Helical minibinder variants against mosquito D7R1

The target was the short form salivary protein D7R1 from Anopheles gambiae. Its site comprised a loop, the lysine-rich helix following it, and a second basic patch. Every structure and binding outcome here was predicted by computation, and none was measured.

Target sequence: NTVKKCEKKMPASLKSQLCEIRKYKLLDTPDMDKHMDCVMKALDFVRPDGTGDYHKLIKPLNAIEKDRKHDFNLEKCGGQTQHLPVGKRANAYYKCLVESTSGDAFKKVFDTVELVKAKKLPALSQYSSVVDKLMKKIDDKICN

Starting binder, 90 residues: GEEEKQAEREEMEEQFALADEAIVDHAEQLKARKAELKRELKYGSPKKNRKEVEEELKDVLEEIAAQPKIIKAWKVHKKEQTAEFEEKWA

Predicted complex (target, then binder):
């Protein structure tokens, strides 16, 4: 599964906002819940029931930014969202992480894993400024 | 047309070059992390106990050891993508 596959089946209500969503626009709608459930699962950031998977994010986040309390943010966002209905958990977890002090690092991890899953980068690649360059090329094609 | 084919080839080659640069960056990051962890084993760490440092070093060493296989698989992937490109425009 890839983010591209989730985007191909994106609800019609969201398609006009694809570029903004790819730039981390947060939406709290049922259609965004469905979309982010697909995306977060494709990236392995949530379990099949939509709960956040701490172990998939803690090491990549720490590799980018040390001493940003990533462990605290992952535990907080997991705890706040695990009590929601299953279909709402992934989007809420995503929103919580983007809004947290881990948000900038999370976006970098998100972009890197998206490129790895899309076979634009080798397995186990870590974030570097190259990720930003590759993502810009992809987004320019999608948004232009 | 031939202009469209060449533009697509150049884009594919540019994306390969960027991914290859990411491979070099990652190898440098791993080497730097390994050196940092070895220093922490020798001189201590203000943030981590010795067992935590040893576990992180083990993880880094395993990732370094995996790099040749990852790079080989990446080279195969690039050949497959190039062949797919040539077939599309044949």
């Amino acid at each position: 599964n890839t983010v591209k596959k989730c985007e191909k089946k994106m609800p019609a209500s969201l398609k006009s906002q694809l570029c903004e969503i790819r730039k981390y626009k947060l939406l709290d709608t049922p259609d965004m819940d469905k979309h982010m459930d697909c995306v977060m699962k494709a990236l392995d950031f949530v379990r099949p029931d939509g709960t956040g998977d701490y172990h998939k994010l803690i090491k990549p986040l720490n590799a980018i930014e040390k001493d940003r309390k990533h462990d605290f943010n992952l535990e907080k966002c997991g705890g706040q969202t695990q009590h929601l209905p299953v279909g709402k958990r992934a989007n809420a977890y995503y929103k919580c992480l983007v809004e947290s002090t881990s948000g900038d690092a999370f976006k970098k991890v998100f972009d890197t894993v998206e490129l790895v899953k899309a076979k634009k980068l080798p397995a186990l690649s870590q974030y570097s400024s190259v990720v930003d360059k590759l993502m810009k090329k992809i987004d320019d094609k999608i948004c232009n | 047309g031939e202009e469209e084919k060449q533009a697509e080839r150049e884009e594919m080659e540019e994306q390969f070059a960027l991914a290859d640069e990411a491979i070099v960056d990652h190898a440098e990051q791993l080497k730097a992390r390994k050196a940092e962890l070895k220093r922490e084993l020798k001189y201590g760490s203000p943030k981590k106990n010795r067992k935590e440092v040893e576990e992180e070093l083990k993880d880094v060493l395993e990732e370094i050891a995996a790099q040749p296989k990852i790079i080989k698989a990446w080279k195969v992937h690039k050949k497959e993508q190039t062949a797919e490109f040539e077939e599309k425009w044949a």

Each round mutated the running best, initially the starting binder. Mutated positions belong to the binder, and residues in three-letter form belong to the target unless marked otherwise. Binder positions 11 to 36 lay in helix 1, 47 and 48 in a loop, and 58 to 81 in helix 2.

Round 1. Evaluated glutamate 14 to glutamine and histidine 26 to tyrosine. The glutamate had formed a salt bridge with Lys137, and the histidine had rested against Gln126. This binder was predicted to bind far more weakly than the running best. Glutamine hydrogen-bonded to Lys137 and tyrosine still met Gln126, but binder Asp25 lost its hydrogen bond to Ser128. The missing charge, the larger ring or both could have been responsible.

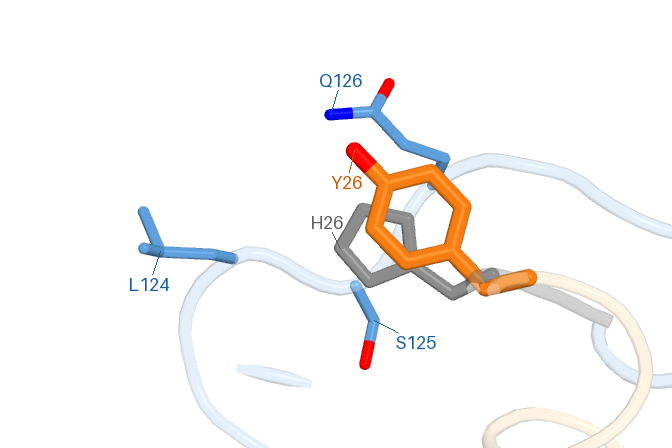
Histidine 26 to tyrosine, with the old side chain gray, the new one orange, and target Leu124, Ser125 and Gln126 blue. Each close-up shows one of several predicted models, with close polar atoms joined by dashes; some don't hold up in repeat predictions, and the text doesn't count them.

Round 2. The binder was changed by mutating leucine 18 to phenylalanine and tryptophan 74 to tyrosine. The leucine had touched Val130, Lys133 and Leu134, and the tryptophan had covered Lys119 through Pro122. Little net effect on binding was predicted. In a different pose, phenylalanine met Lys133, Leu134 and Lys137, while tyrosine kept only Pro122. The repositioning may have offset the lost packing.

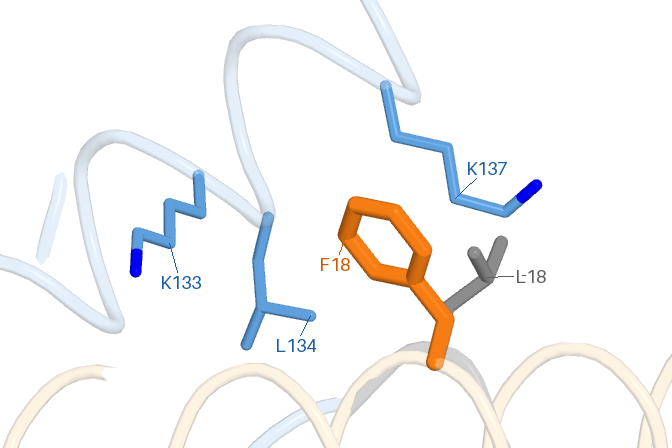
Leucine 18 to phenylalanine beside target Lys133, Leu134 and Lys137, with the old binder overlaid on the new pose.

Round 3. The mutations were glutamate 21 to leucine, histidine 26 to glutamine and histidine 77 to glutamine, at positions touching Val130, Gln126 and Lys119 respectively. The modelled complex was about as tight as before. Those contacts persisted, and glutamine 26 hydrogen-bonded to the Leu124 and Gln126 backbones. Lost hydrogen bonds to Lys119, Tyr127 and Ser128 perhaps cancelled that gain.

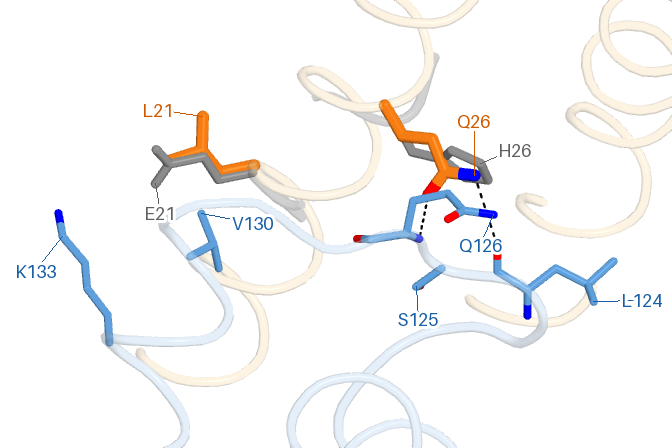
Histidine 26 to glutamine and glutamate 21 to leucine, with target Leu124 to Gln126, Val130 and Lys133.

Round 4. Evaluated glutamate 11 to aspartate and histidine 26 to serine. The glutamate had paired with Lys137, and the histidine had touched Gln126. Predicted binding was slightly stronger, and this became the running best. Aspartate bridged both Lys137 and Lys141, while serine hydrogen-bonded to the Gln126 backbone. Either new polar interaction could have helped.

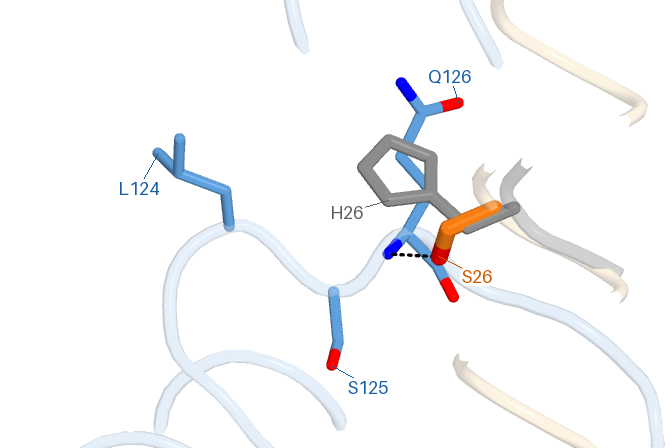
Histidine 26 to serine near target Leu124, Ser125 and Gln126.

Round 5. The binder received aspartate 25 to histidine and arginine 33 to aspartate. Aspartate 25 had hydrogen-bonded to Ser128, and the arginine had sat near the like-charged Lys66. Computed binding hardly changed. Histidine lay against Ser128 and bonded to the Tyr127 backbone, while aspartate 33 found no steady partner. Any relief from repulsion may have been offset by binder Glu36 losing its salt bridge with Lys66.

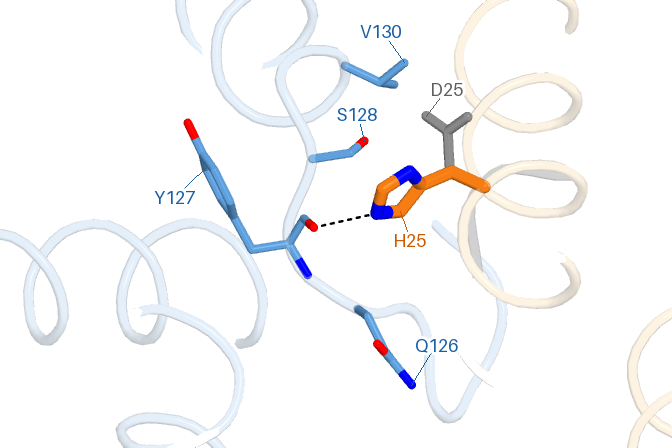
Aspartate 25 to histidine with target Gln126, Tyr127, Ser128 and Val130.

Round 6. Glutamine 15 to aspartate and tryptophan 74 to tyrosine were introduced. The glutamine had touched Leu134 and Lys137, and the tryptophan had spanned Lys119 through Pro122. The predicted complex was about equally tight. Aspartate formed salt bridges with Lys120 and Lys137, but tyrosine reached only Leu121 and Pro122. Better charge pairing plausibly balanced a smaller aromatic surface.

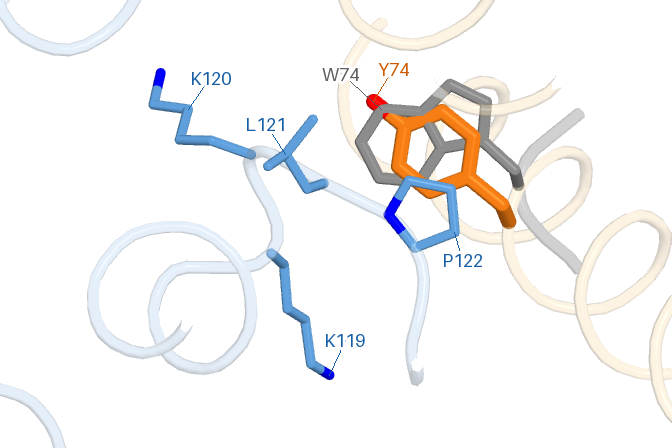
Tryptophan 74 to tyrosine beside target Lys119 through Pro122.

Round 7. Evaluated serine 26 to tyrosine, lysine 58 to glutamate and isoleucine 70 to glutamate. The serine had bonded to the Gln126 backbone, the lysine had lacked a steady contact, and the isoleucine had touched Ala123 and Leu124. This binder was expected to bind far more weakly than the running best. Tyrosine bonded to the Leu124 backbone, glutamate 58 stayed unengaged, and glutamate 70 met only Leu124. A charge against that leucine, or a bulky ring at 26, may have been costly.

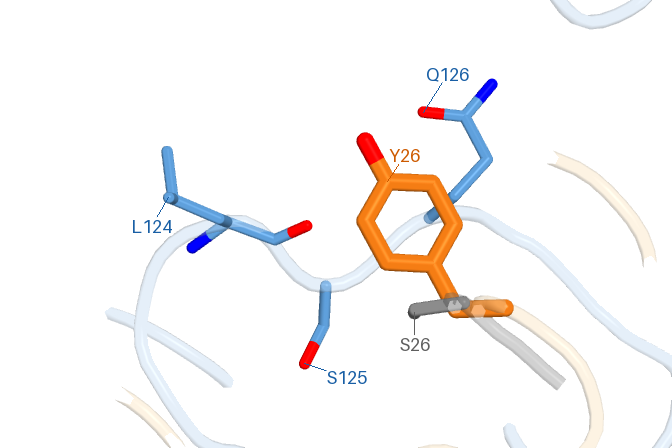
Serine 26 to tyrosine near target Leu124, Ser125 and Gln126.

Round 8. The binder was altered by glutamate 14 to tryptophan and serine 26 to alanine, replacing partners of Lys137 and the Gln126 backbone. A large impairment of binding was predicted. Tryptophan lay against Lys137 without a salt bridge, alanine made no steady contact, and binder Asp25 left Ser128. As in round 1, losing the acid at 14 was a likely cause, though it was never tested alone.

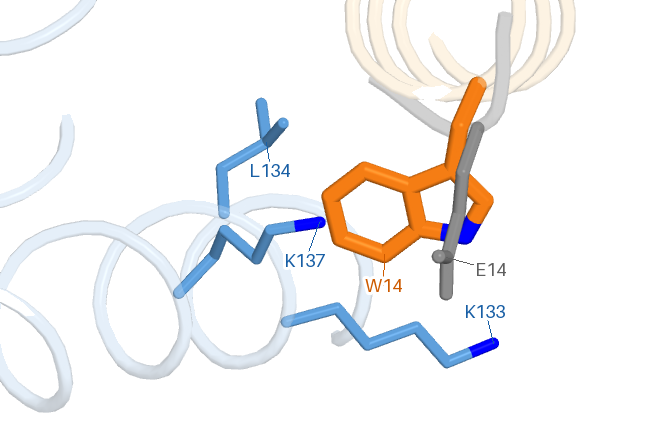
Glutamate 14 to tryptophan with target Lys133, Leu134 and Lys137.

Round 9. The mutations were alanine 22 to methionine and serine 26 to isoleucine. The alanine had only grazed Leu121 and Val130, and the serine had bonded to the Gln126 backbone. The modelled complex was slightly tighter, and both mutations were kept. Methionine packed against Leu121, Ser125 and Val130, and isoleucine against Ser125 and Gln126. The added nonpolar surface probably outweighed the lost hydrogen bond.

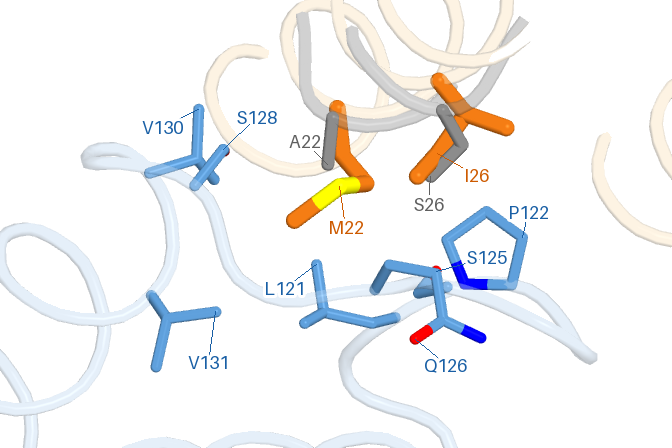
Alanine 22 to methionine and serine 26 to isoleucine among target Leu121, Ser125, Gln126 and Val130.

Round 10. Evaluated aspartate 11 to glutamine and isoleucine 26 to serine. The aspartate had bridged Lys137 and Lys141, and the isoleucine had touched Ser125 and Gln126. This binder was predicted to bind about as strongly as the running best. Glutamine hydrogen-bonded to Lys141, and serine only brushed the target loop. Neither the charge at 11 nor the isoleucine appeared essential.

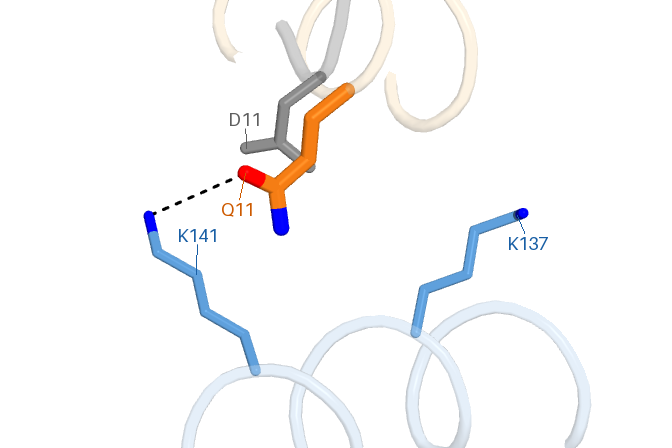
Aspartate 11 to glutamine beside target Lys137 and Lys141.

Round 11. The binder received isoleucine 26 to asparagine and histidine 77 to glutamine. The isoleucine had rested on Ser125 and Gln126, and the histidine had hydrogen-bonded to the Lys119 backbone. A slight enhancement of binding was computed, making this the running best. Asparagine both packed against Gln126 and bonded to its backbone, which may have suited the exposed loop. Glutamine 77 still touched Lys119, while binder Gln81 took over the backbone bond there.

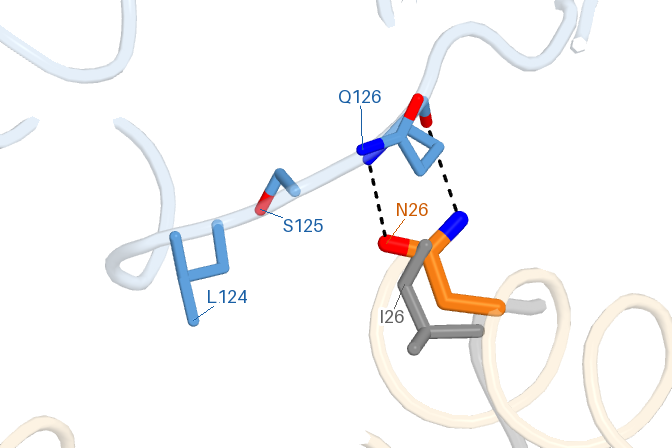
Isoleucine 26 to asparagine near target Leu124, Ser125 and Gln126.

Round 12. Glutamate 21 to glutamine, lysine 48 to methionine and glutamine 81 to tryptophan were introduced. The old residues had respectively touched Val130, grazed Arg68 and bonded to the Lys119 backbone. The predicted complex was essentially no tighter or weaker. Glutamine 21 kept Val130, methionine met Lys66, and tryptophan lay against Lys120. New packing may have compensated for lost hydrogen bonding.

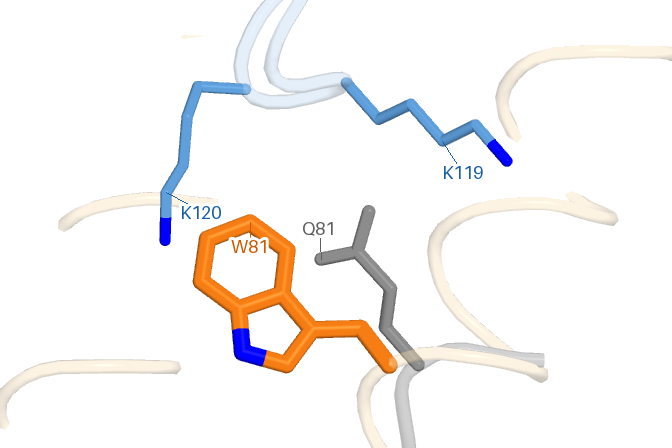
Glutamine 81 to tryptophan with target Lys119 and Lys120.

Round 13. Evaluated methionine 22 to tyrosine and glutamine 77 to glutamate. The methionine had contacted Leu121, Gln126, Ser128 and Val130, and the glutamine had touched Lys119. Predicted binding was weaker than for the running best. Glutamate stayed against Lys119 without forming a salt bridge. Tyrosine bonded to the Gln126 backbone, but binder Asn26 lost its own bond there and binder Asp25 left Ser128, suggesting that the rigid ring disturbed its neighbours.

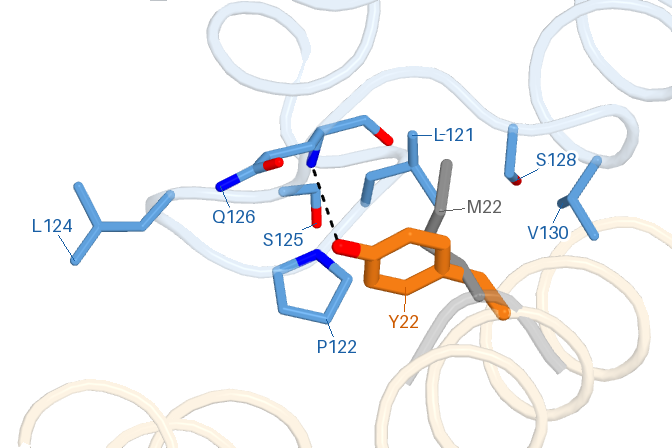
Methionine 22 to tyrosine among target Leu121, Ser125, Gln126, Ser128 and Val130.

Round 14. The binder was changed by glutamine 15 to aspartate, lysine 47 to histidine and glutamine 77 to histidine. Glutamine 15 had hydrogen-bonded to Lys120 and touched Leu134 and Lys137, the lysine had skimmed Lys66 and Arg68, and glutamine 77 had met Lys119. A slight gain in binding was predicted, and all three were carried forward. Aspartate bridged Lys120 and Lys137, histidine 47 grazed Arg68, and histidine 77 reclaimed the Lys119 backbone bond from binder Gln81. A more negative binder plausibly suited this basic site.

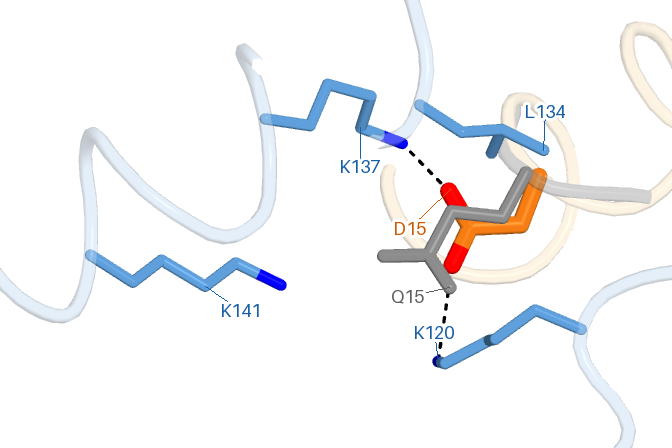
Glutamine 15 to aspartate with target Lys120, Leu134, Lys137 and Lys141.

Round 15. The mutations were aspartate 15 to tryptophan, aspartate 25 to glutamine and tryptophan 74 to leucine. The old residues had respectively bridged Lys120 and Lys137, bonded to Ser128, and covered Lys119 through Pro122. The modelled complex was far weaker. Glutamine preserved the Ser128 bond, but tryptophan 15 merely packed against Lys120 and Leu134, and leucine scarcely reached Pro122. Lost salt bridges, lost loop coverage or both probably explained the drop.

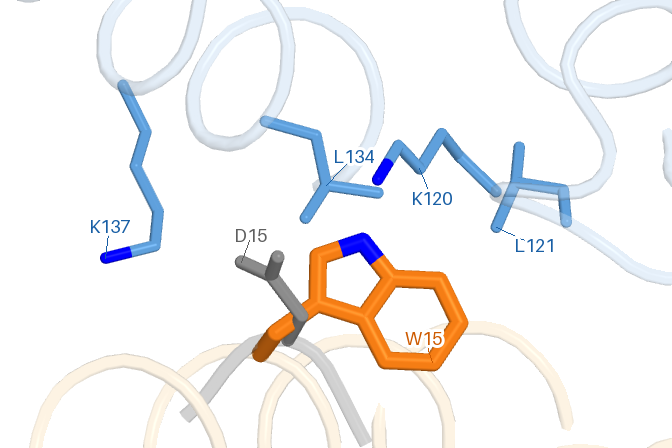
Aspartate 15 to tryptophan beside target Lys120, Leu121, Leu134 and Lys137.

Round 16. Evaluated methionine 22 to serine, lysine 48 to tyrosine and isoleucine 70 to valine. The methionine had contacted Leu121, Gln126, Ser128 and Val130, the lysine had brushed Arg68, and the isoleucine had touched Leu124. Expected binding roughly matched the running best. Serine kept only Val130, valine retained Leu124, and tyrosine packed against and hydrogen-bonded to Lys66. Gains at the binder's loop may have covered the loss at 22.

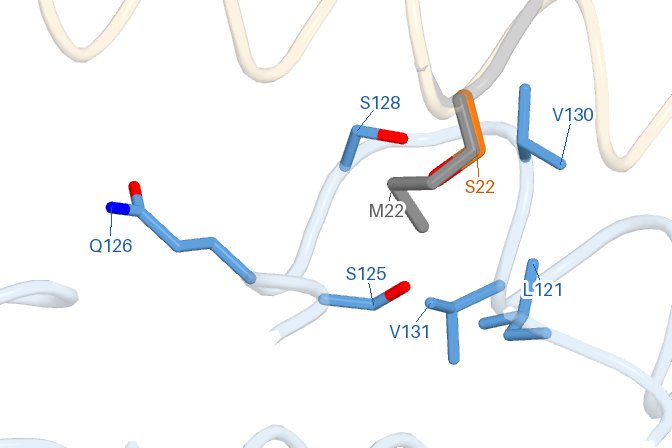
Methionine 22 to serine among target Leu121, Gln126, Ser128 and Val130.

The overall best came from round 14 and was predicted to bind far more strongly than the start, after several slight gains. It differed by glutamate 11 to aspartate, glutamine 15 to aspartate, alanine 22 to methionine, histidine 26 to asparagine and lysine 47 to histidine. Its interface was modelled with confidence.

Final binder: GEEEKQAEREDMEEDFALADEMIVDNAEQLKARKAELKRELKYGSPHKNRKEVEEELKDVLEEIAAQPKIIKAWKVHKKEQTAEFEEKWA

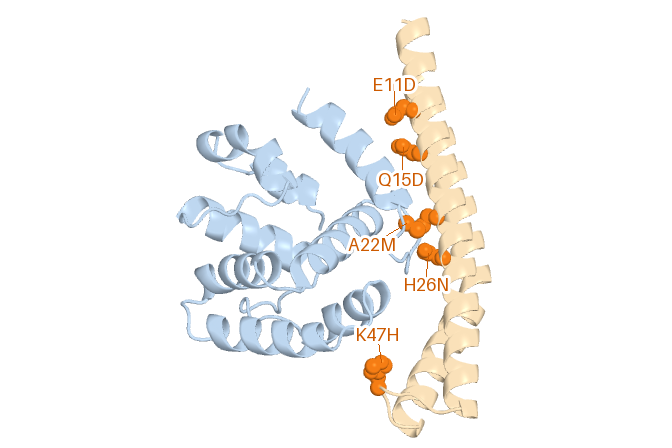
The final complex, with the target pale blue, the binder pale orange, and side chains differing from the start as orange spheres.

Because mutations always came in groups, the preferences at single positions remained inferences. The predictions favored acids on binder helix 1 facing the target's lysines: glutamate 14 at Lys137 and aspartate 15 between Lys120 and Lys137, with the charges at 11 and 21 more dispensable. They favored nonpolar packing alongside, with leucine 18 on Lys133 and Leu134, flexible methionine 22 on Leu121 and Val130, and isoleucine or valine 70 on Leu124.

Along the target loop, the best model used aspartate 25 at Ser128, backbone hydrogen bonds from asparagine 26, glutamine 29 and histidine 77, and an aromatic residue at 74, where tryptophan covered the most. The predictions argued against combinations that removed the acid at 14 or placed tryptophan at 15, tyrosine at 22 or 26, alanine at 26, glutamate at 70 or 77, or leucine at 74.